Client: The target is a DUF4411 family protein from a Gammaproteobacteria bacterium: MDLLEGQTWVIDTSSLINVKELVKIEFRQEIFSELEIVCNEGRLVYPSEVIAELKNGVKQGESDPPLTWAKKNKKLGCRLGPCFDELSEVMNNPVAKLTPDPNQTVGEDDADPHVLATALKIISLGGNPIVVTQESRKRHPQVPLNIAAGALGLPSINLYALLIAINAWSDEMKVL

The starting design is a 73-residue minibinder: EELTEEEEQEELEELYAEYLEENPDFSEYFENSDPNDPNDIDFTAADFKDYYEFFLGPDLEEALLARRRRRRR

Where do they meet?

Consultant: Mainly along the target helix bearing T68, K71, K72, K74 and K75, the loop around S63, and neighbouring helices bearing F32 and S48. Every lysine I mention is the target's. The binder uses helix 2, helix 3 and the long loop between them, with its F26, F30, F43 and Y51 against K72 and its F54 and F55 against target F32. All structures, gains and losses here are computational estimates, not measurements. Each round mutates the parent, meaning the best binder so far.

Client: What does Y29E do in round 1?

Consultant: It is expected to hurt. In helix 2, the tyrosine lies against target E36 and K72. Glutamate forms a salt bridge with K72 but puts a negative charge beside E36, and binder Y51 loses its hydrogen bond to K72. Repulsion and the missing ring may outweigh the new bridge.

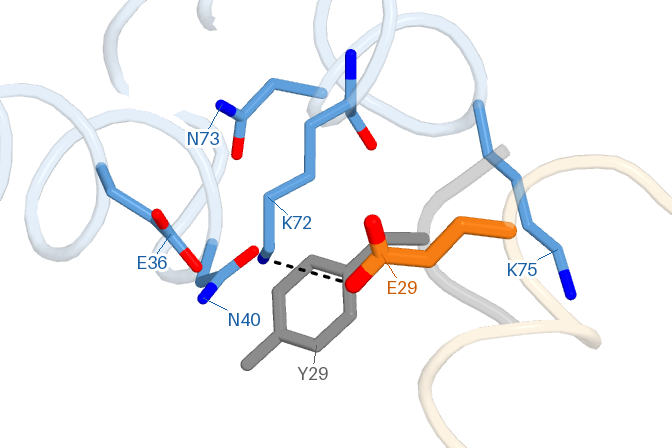
Y29E near target E36, K72 and K75, with the old side chain gray, the new one orange and target residues blue. Throughout, dashed lines are the polar contacts of just the one model drawn; some don't hold up in repeat predictions, and the text doesn't count them.

Client: Round 2 is Y29W+N32H+D40Q.

Consultant: The predicted effect is strongly negative, and the binder has no reliable placement. Tryptophan enlarges the ring beside K72, histidine replaces a loop residue that only grazes K74, and glutamine removes the charge behind binder D40's salt bridge to K74. Any of them could be responsible.

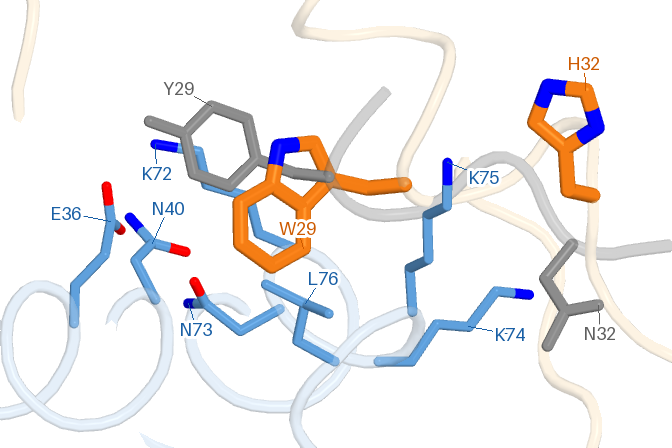
Y29W and N32H overlaid on the parent's pose, near target E36, K72, K74 and K75.

Client: And F30W+F43L in round 3?

Consultant: That variant is predicted to bind much more weakly, with no dependable pose. Binder F30 in helix 2 and F43 in the loop both rest on K72, and F43 also covers target T68 and K71. Rings suit the greasy stems of lysines, so enlarging one and removing the other may spoil the fit.

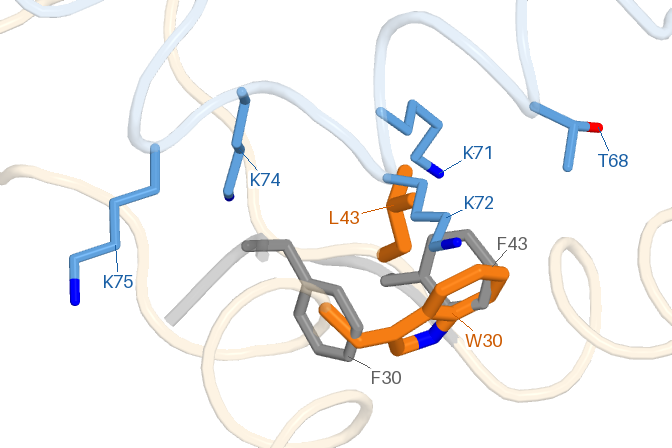
F30W and F43L overlaid on the parent's pose, near target T68, K71, K72 and K74.

Client: Round 4 tries I41L.

Consultant: This is expected to help, and it becomes the parent. In the loop, leucine keeps isoleucine's contacts with target I51 and K71 and its backbone hydrogen bond to K74, while also reaching K55. Branching farther from the backbone may suit this patch. Nearby, binder N39 gains contact with target A52 but loses a hydrogen bond to E49.

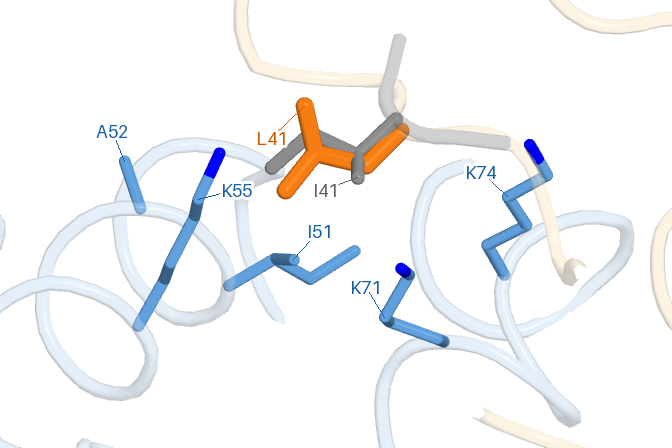
I41L among target I51, A52, K55, K71 and K74.

Client: What about N32P in round 5?

Consultant: The predicted effect is large and negative. This loop asparagine only brushes K75, so lost contacts hardly explain why the pose becomes uncertain. Proline restricts the backbone and lacks an amide hydrogen, which may disturb the loop's shape.

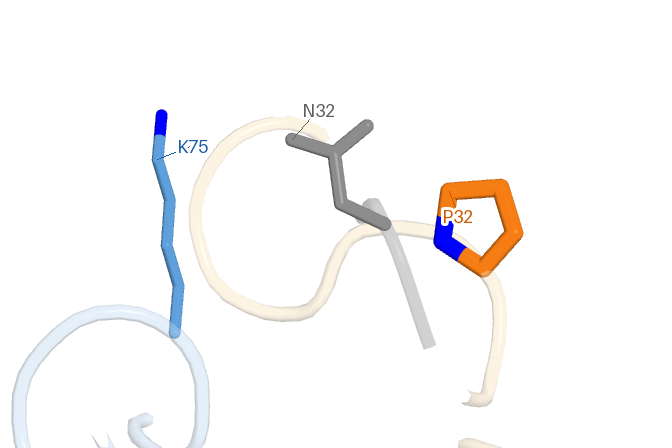
N32P beside target K75.

Client: Round 6 combines Y29E+N39D+R68H.

Consultant: Together they are expected to hurt badly, leaving no trustworthy pose. The parent's Y29 hydrogen-bonds to target E36 and N40, and its N39 sits against target S48, E49 and A52. Both mutations therefore add negative charge near a target glutamate, a possible cause. Binder R68, in helix 4, has no lasting contact.

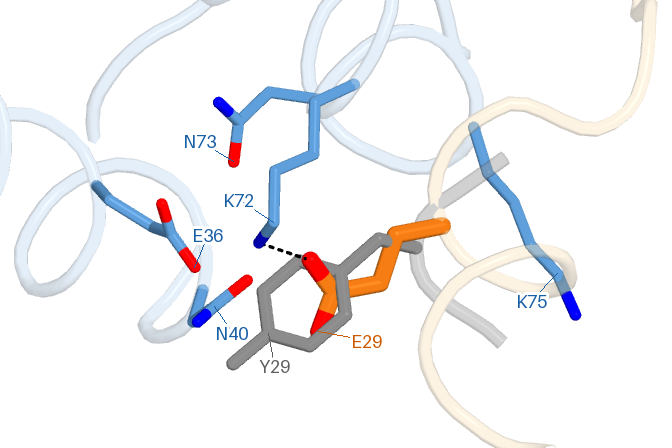
Y29E near target E36, N40, K72 and K75.

Client: How does F30W+D47Q+D50P fare in round 7?

Consultant: It is predicted to bind far more weakly, and its placement is unresolved. Besides enlarging the ring against K72 and K74, it removes the charge that pairs binder D47 with K71. It also puts proline into helix 3 opposite target S63, where it could break the helix. These causes can't be separated.

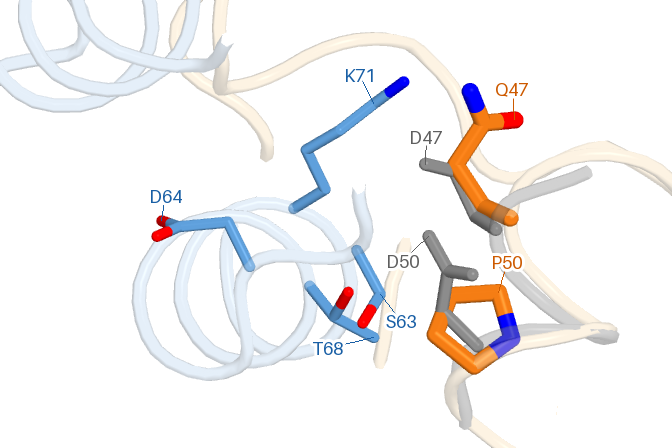
D47Q and D50P overlaid on the parent's pose, near target S63, D64, T68 and K71.

Client: Round 8 is E28D+F30Y+E31H.

Consultant: The predicted effect is strongly negative, with no convincing pose. Binder E28 and E31, around the end of helix 2, only skim K75, while F30 lies on K72 and K74. Tyrosine's hydroxyl may fit poorly there, or shortening one acid and removing another may matter.

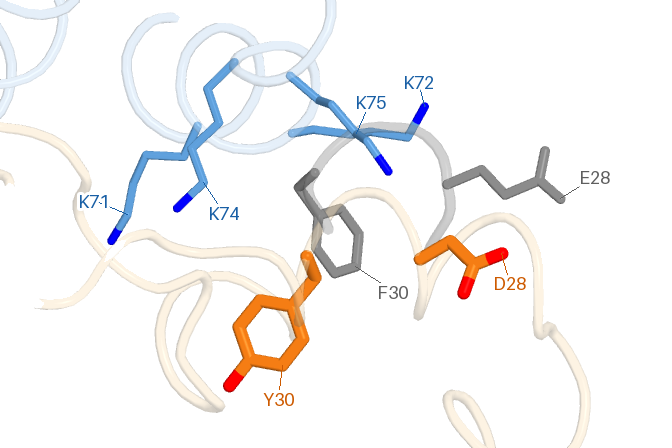
E28D and F30Y near target K71, K72, K74 and K75.

Client: And E31L+N39D in round 9?

Consultant: The pair is expected to hurt greatly, and the binder finds no settled position. Leucine removes a loop charge near K75, while aspartate replaces the neutral amide against target S48 and E49. Both changes look electrostatically unhelpful, though neither is isolated here.

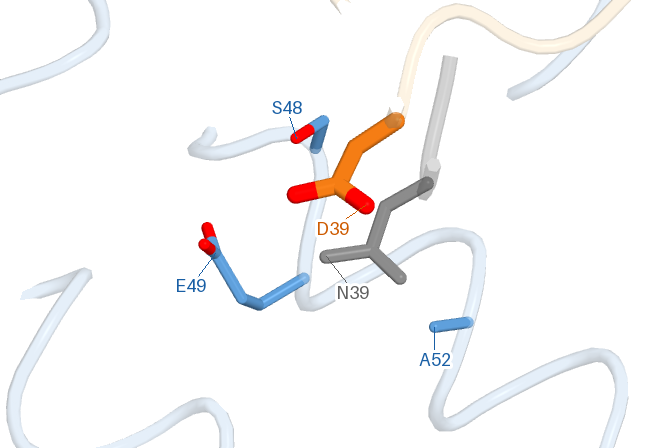
N39D overlaid on the parent's pose, near target S48, E49 and A52.

Client: Round 10 brings S33D+D40P.

Consultant: This variant is predicted to bind more tightly and becomes the parent. Both positions are in the loop. Binder S33's hydrogen bond to K74 becomes a salt bridge from D33, while P40 gives up the old bridge and scarcely meets that lysine. Binder D37 now pairs with K74 too, and N39 hydrogen-bonds to target S48 and E49. Proline may shape a loop that presents its acids better, but the credit belongs to the pair.

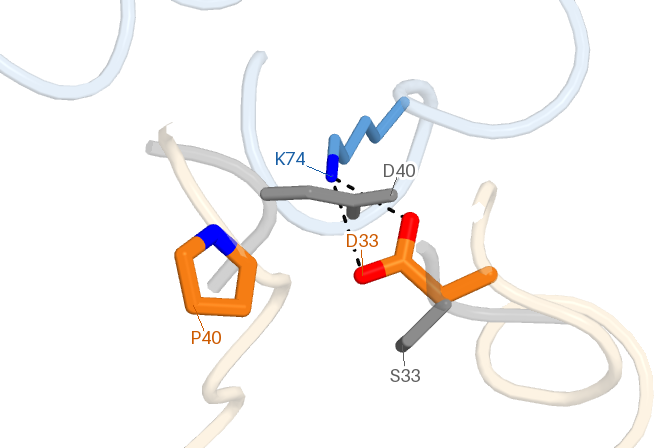
S33D and D40P around target K74.

Client: What does T44D do in round 11?

Consultant: It is expected to hurt a great deal, and the pose becomes unreliable. The threonine, just before helix 3, has only a glancing contact with K71. An acid near a lysine sounds attractive, and the contacts don't explain this result.

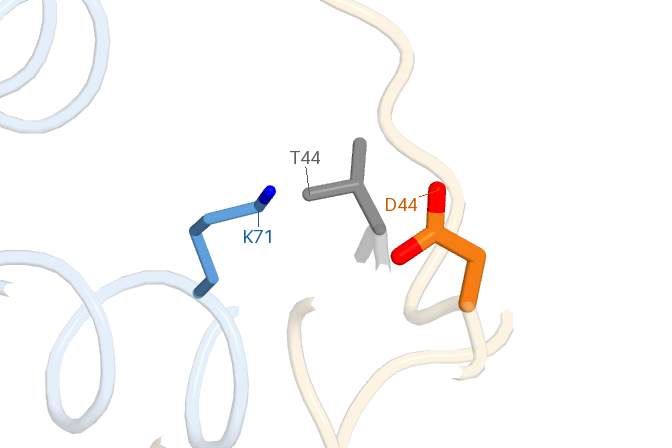
T44D beside target K71.

Client: Round 12 is E31L+D42A+D50T.

Consultant: Predicted binding is much weaker, with no clear placement. The parent's D50, in helix 3, touches target S63, D64 and P65 and hydrogen-bonds to T68. Its loop residue D42 binds K71 through the backbone, which alanine could also do, and E31 is marginal to K75. Removing these acids together may weaken attraction to the lysine-rich helix.

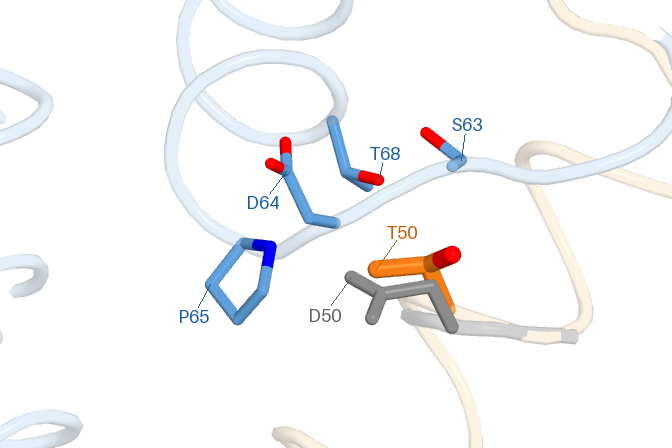
D50T overlaid on the parent's pose, near target S63, D64, P65 and T68.

Client: What about E14A+P40D in round 13?

Consultant: The predicted effect is heavily negative. Position 14, in binder helix 1, makes no stable contact either way. Restoring D40 restores its salt bridge to K74, but binder D37 loses its own and D33 no longer lies against that lysine. That looks like a poor exchange.

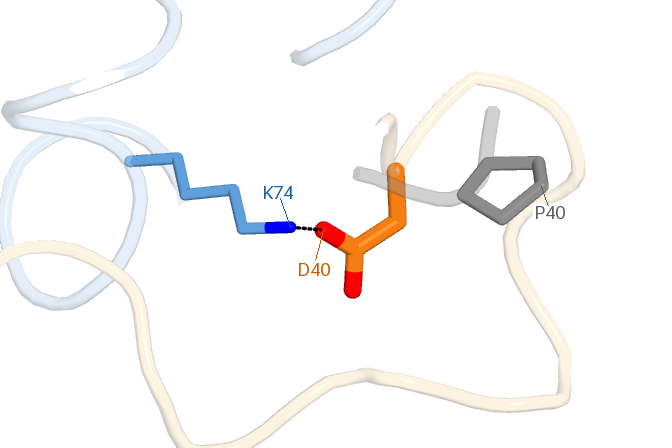
P40D beside target K74.

Client: Round 14 tries E28A+P40D+T44D.

Consultant: This is expected to hurt severely. Binder position 28 stays marginal to K75, and D44 loses threonine's faint contact with K71. Again D40 pairs with K74 while D33's packing and D37's bridge disappear. The repetition suggests proline supports the preferred loop arrangement, although other mutations accompany its removal both times.

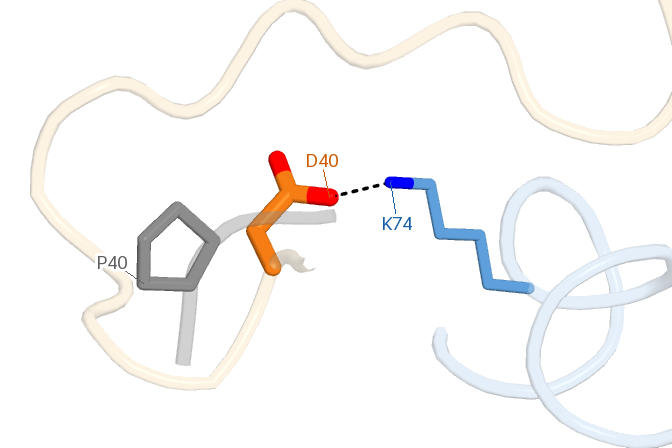
P40D next to target K74.

Client: And D50T alone, in round 15?

Consultant: It is predicted to bind far more weakly. The binder adopts a different pose, in which threonine hydrogen-bonds to the backbone of target S63, replacing aspartate's contacts with S63 through P65 and its hydrogen bond to T68. In this parent, that bond may help position helix 3.

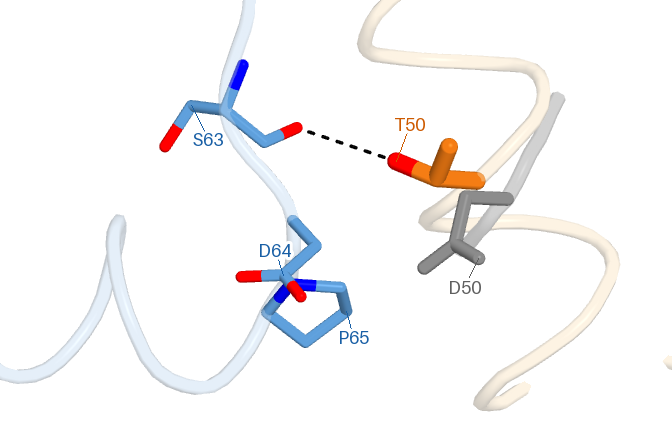
D50T near target S63, D64 and P65, with the parent overlaid on the variant's pose.

Client: Round 16 combines S27R+Y29E+D50T.

Consultant: The predicted effect is positive, so this becomes the parent. T50 now nestles against target D64, P65 and T68, where a neutral, partly nonpolar side chain could suit. E29 gives up tyrosine's hydrogen bond to target E36 and only brushes K72 and K75. R27, also in helix 2, makes no persistent contact, like the serine before it.

Y29E and D50T were each expected to hurt alone, the former in an earlier parent, so their effects seem to depend on context. The contacts don't reveal what reverses the outcome.

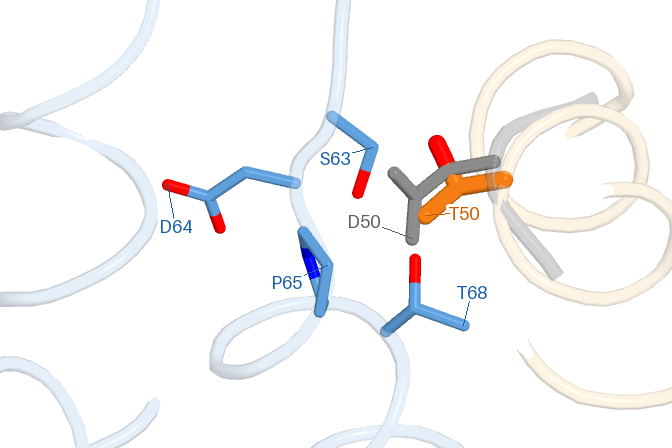
D50T among target S63, D64, P65 and T68.

Client: What does E28A+E31L+N32P do in round 17?

Consultant: It is expected to hurt substantially. Binder A28 and L31 gain backbone hydrogen bonds to K75, which the glutamates hardly reached, and position 32 stays out of contact. But binder D33 switches its salt bridge from K74 to K75, and D37 loses a hydrogen bond to target S48. The loop seems to be pulled off its anchors.

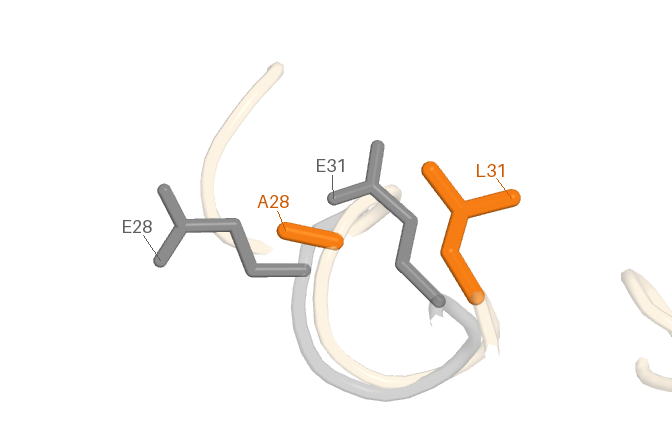
E28A and E31L, with no target residue close enough to be drawn.

Client: Round 18 is N39D by itself.

Consultant: Predicted binding is much weaker. This loop asparagine hydrogen-bonds to target S48 and, through its backbone, to K74. Aspartate holds no lasting contact, and the D33 bridge to K74 and D37 bond to S48 go too. Losing the amide donor and adding charge near target E49 could explain it, consistent with rounds 6 and 9.

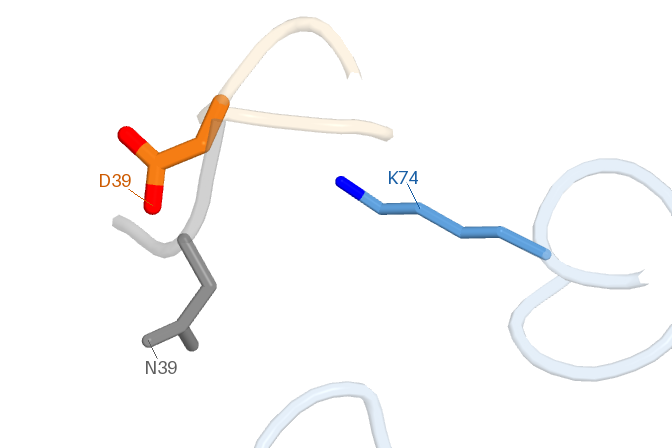
N39D near target K74, with the parent overlaid on the variant's pose.

Client: Which design comes out best overall?

Consultant: The one from round 16, carrying S27R+Y29E+S33D+D40P+I41L+D50T. It is predicted to bind far more tightly than the start, with a confidently modelled interface.

Its sequence is: EELTEEEEQEELEELYAEYLEENPDFREEFENDDPNDPNPLDFTAADFKTYYEFFLGPDLEEALLARRRRRRR

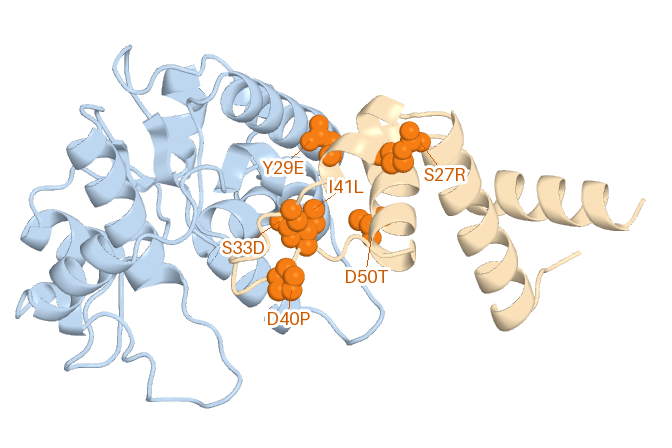
The final complex, with the target pale blue, the binder pale orange and side chains that differ from the start as orange spheres.

Client: So what does this target want from a binder?

Consultant: The predictions favor nonpolar cover for its lysine stems and well-placed acids for their tips. Binder F26, F30, F43 and Y51 supply rings around K72, and leucine at 41 lies against K71 and K74. Aspartates at 33 and 37 pair with K74, with proline at 40 in the same loop, and D47 pairs with K71. Position 39 needs its neutral amide for target S48. Binder F54 and F55 cover the hydrophobic patch of target F32, P65 and W69, though neither is varied.

They disfavor aspartate at binder 39 or 44, proline at 32, and the tested combinations that alter F30, replace E31 or restore D40. Threonine at 50 and glutamate at 29 are favored only together and alongside R27. A new salt bridge is no guarantee of a predicted gain, especially when it displaces the loop's existing hold on K74.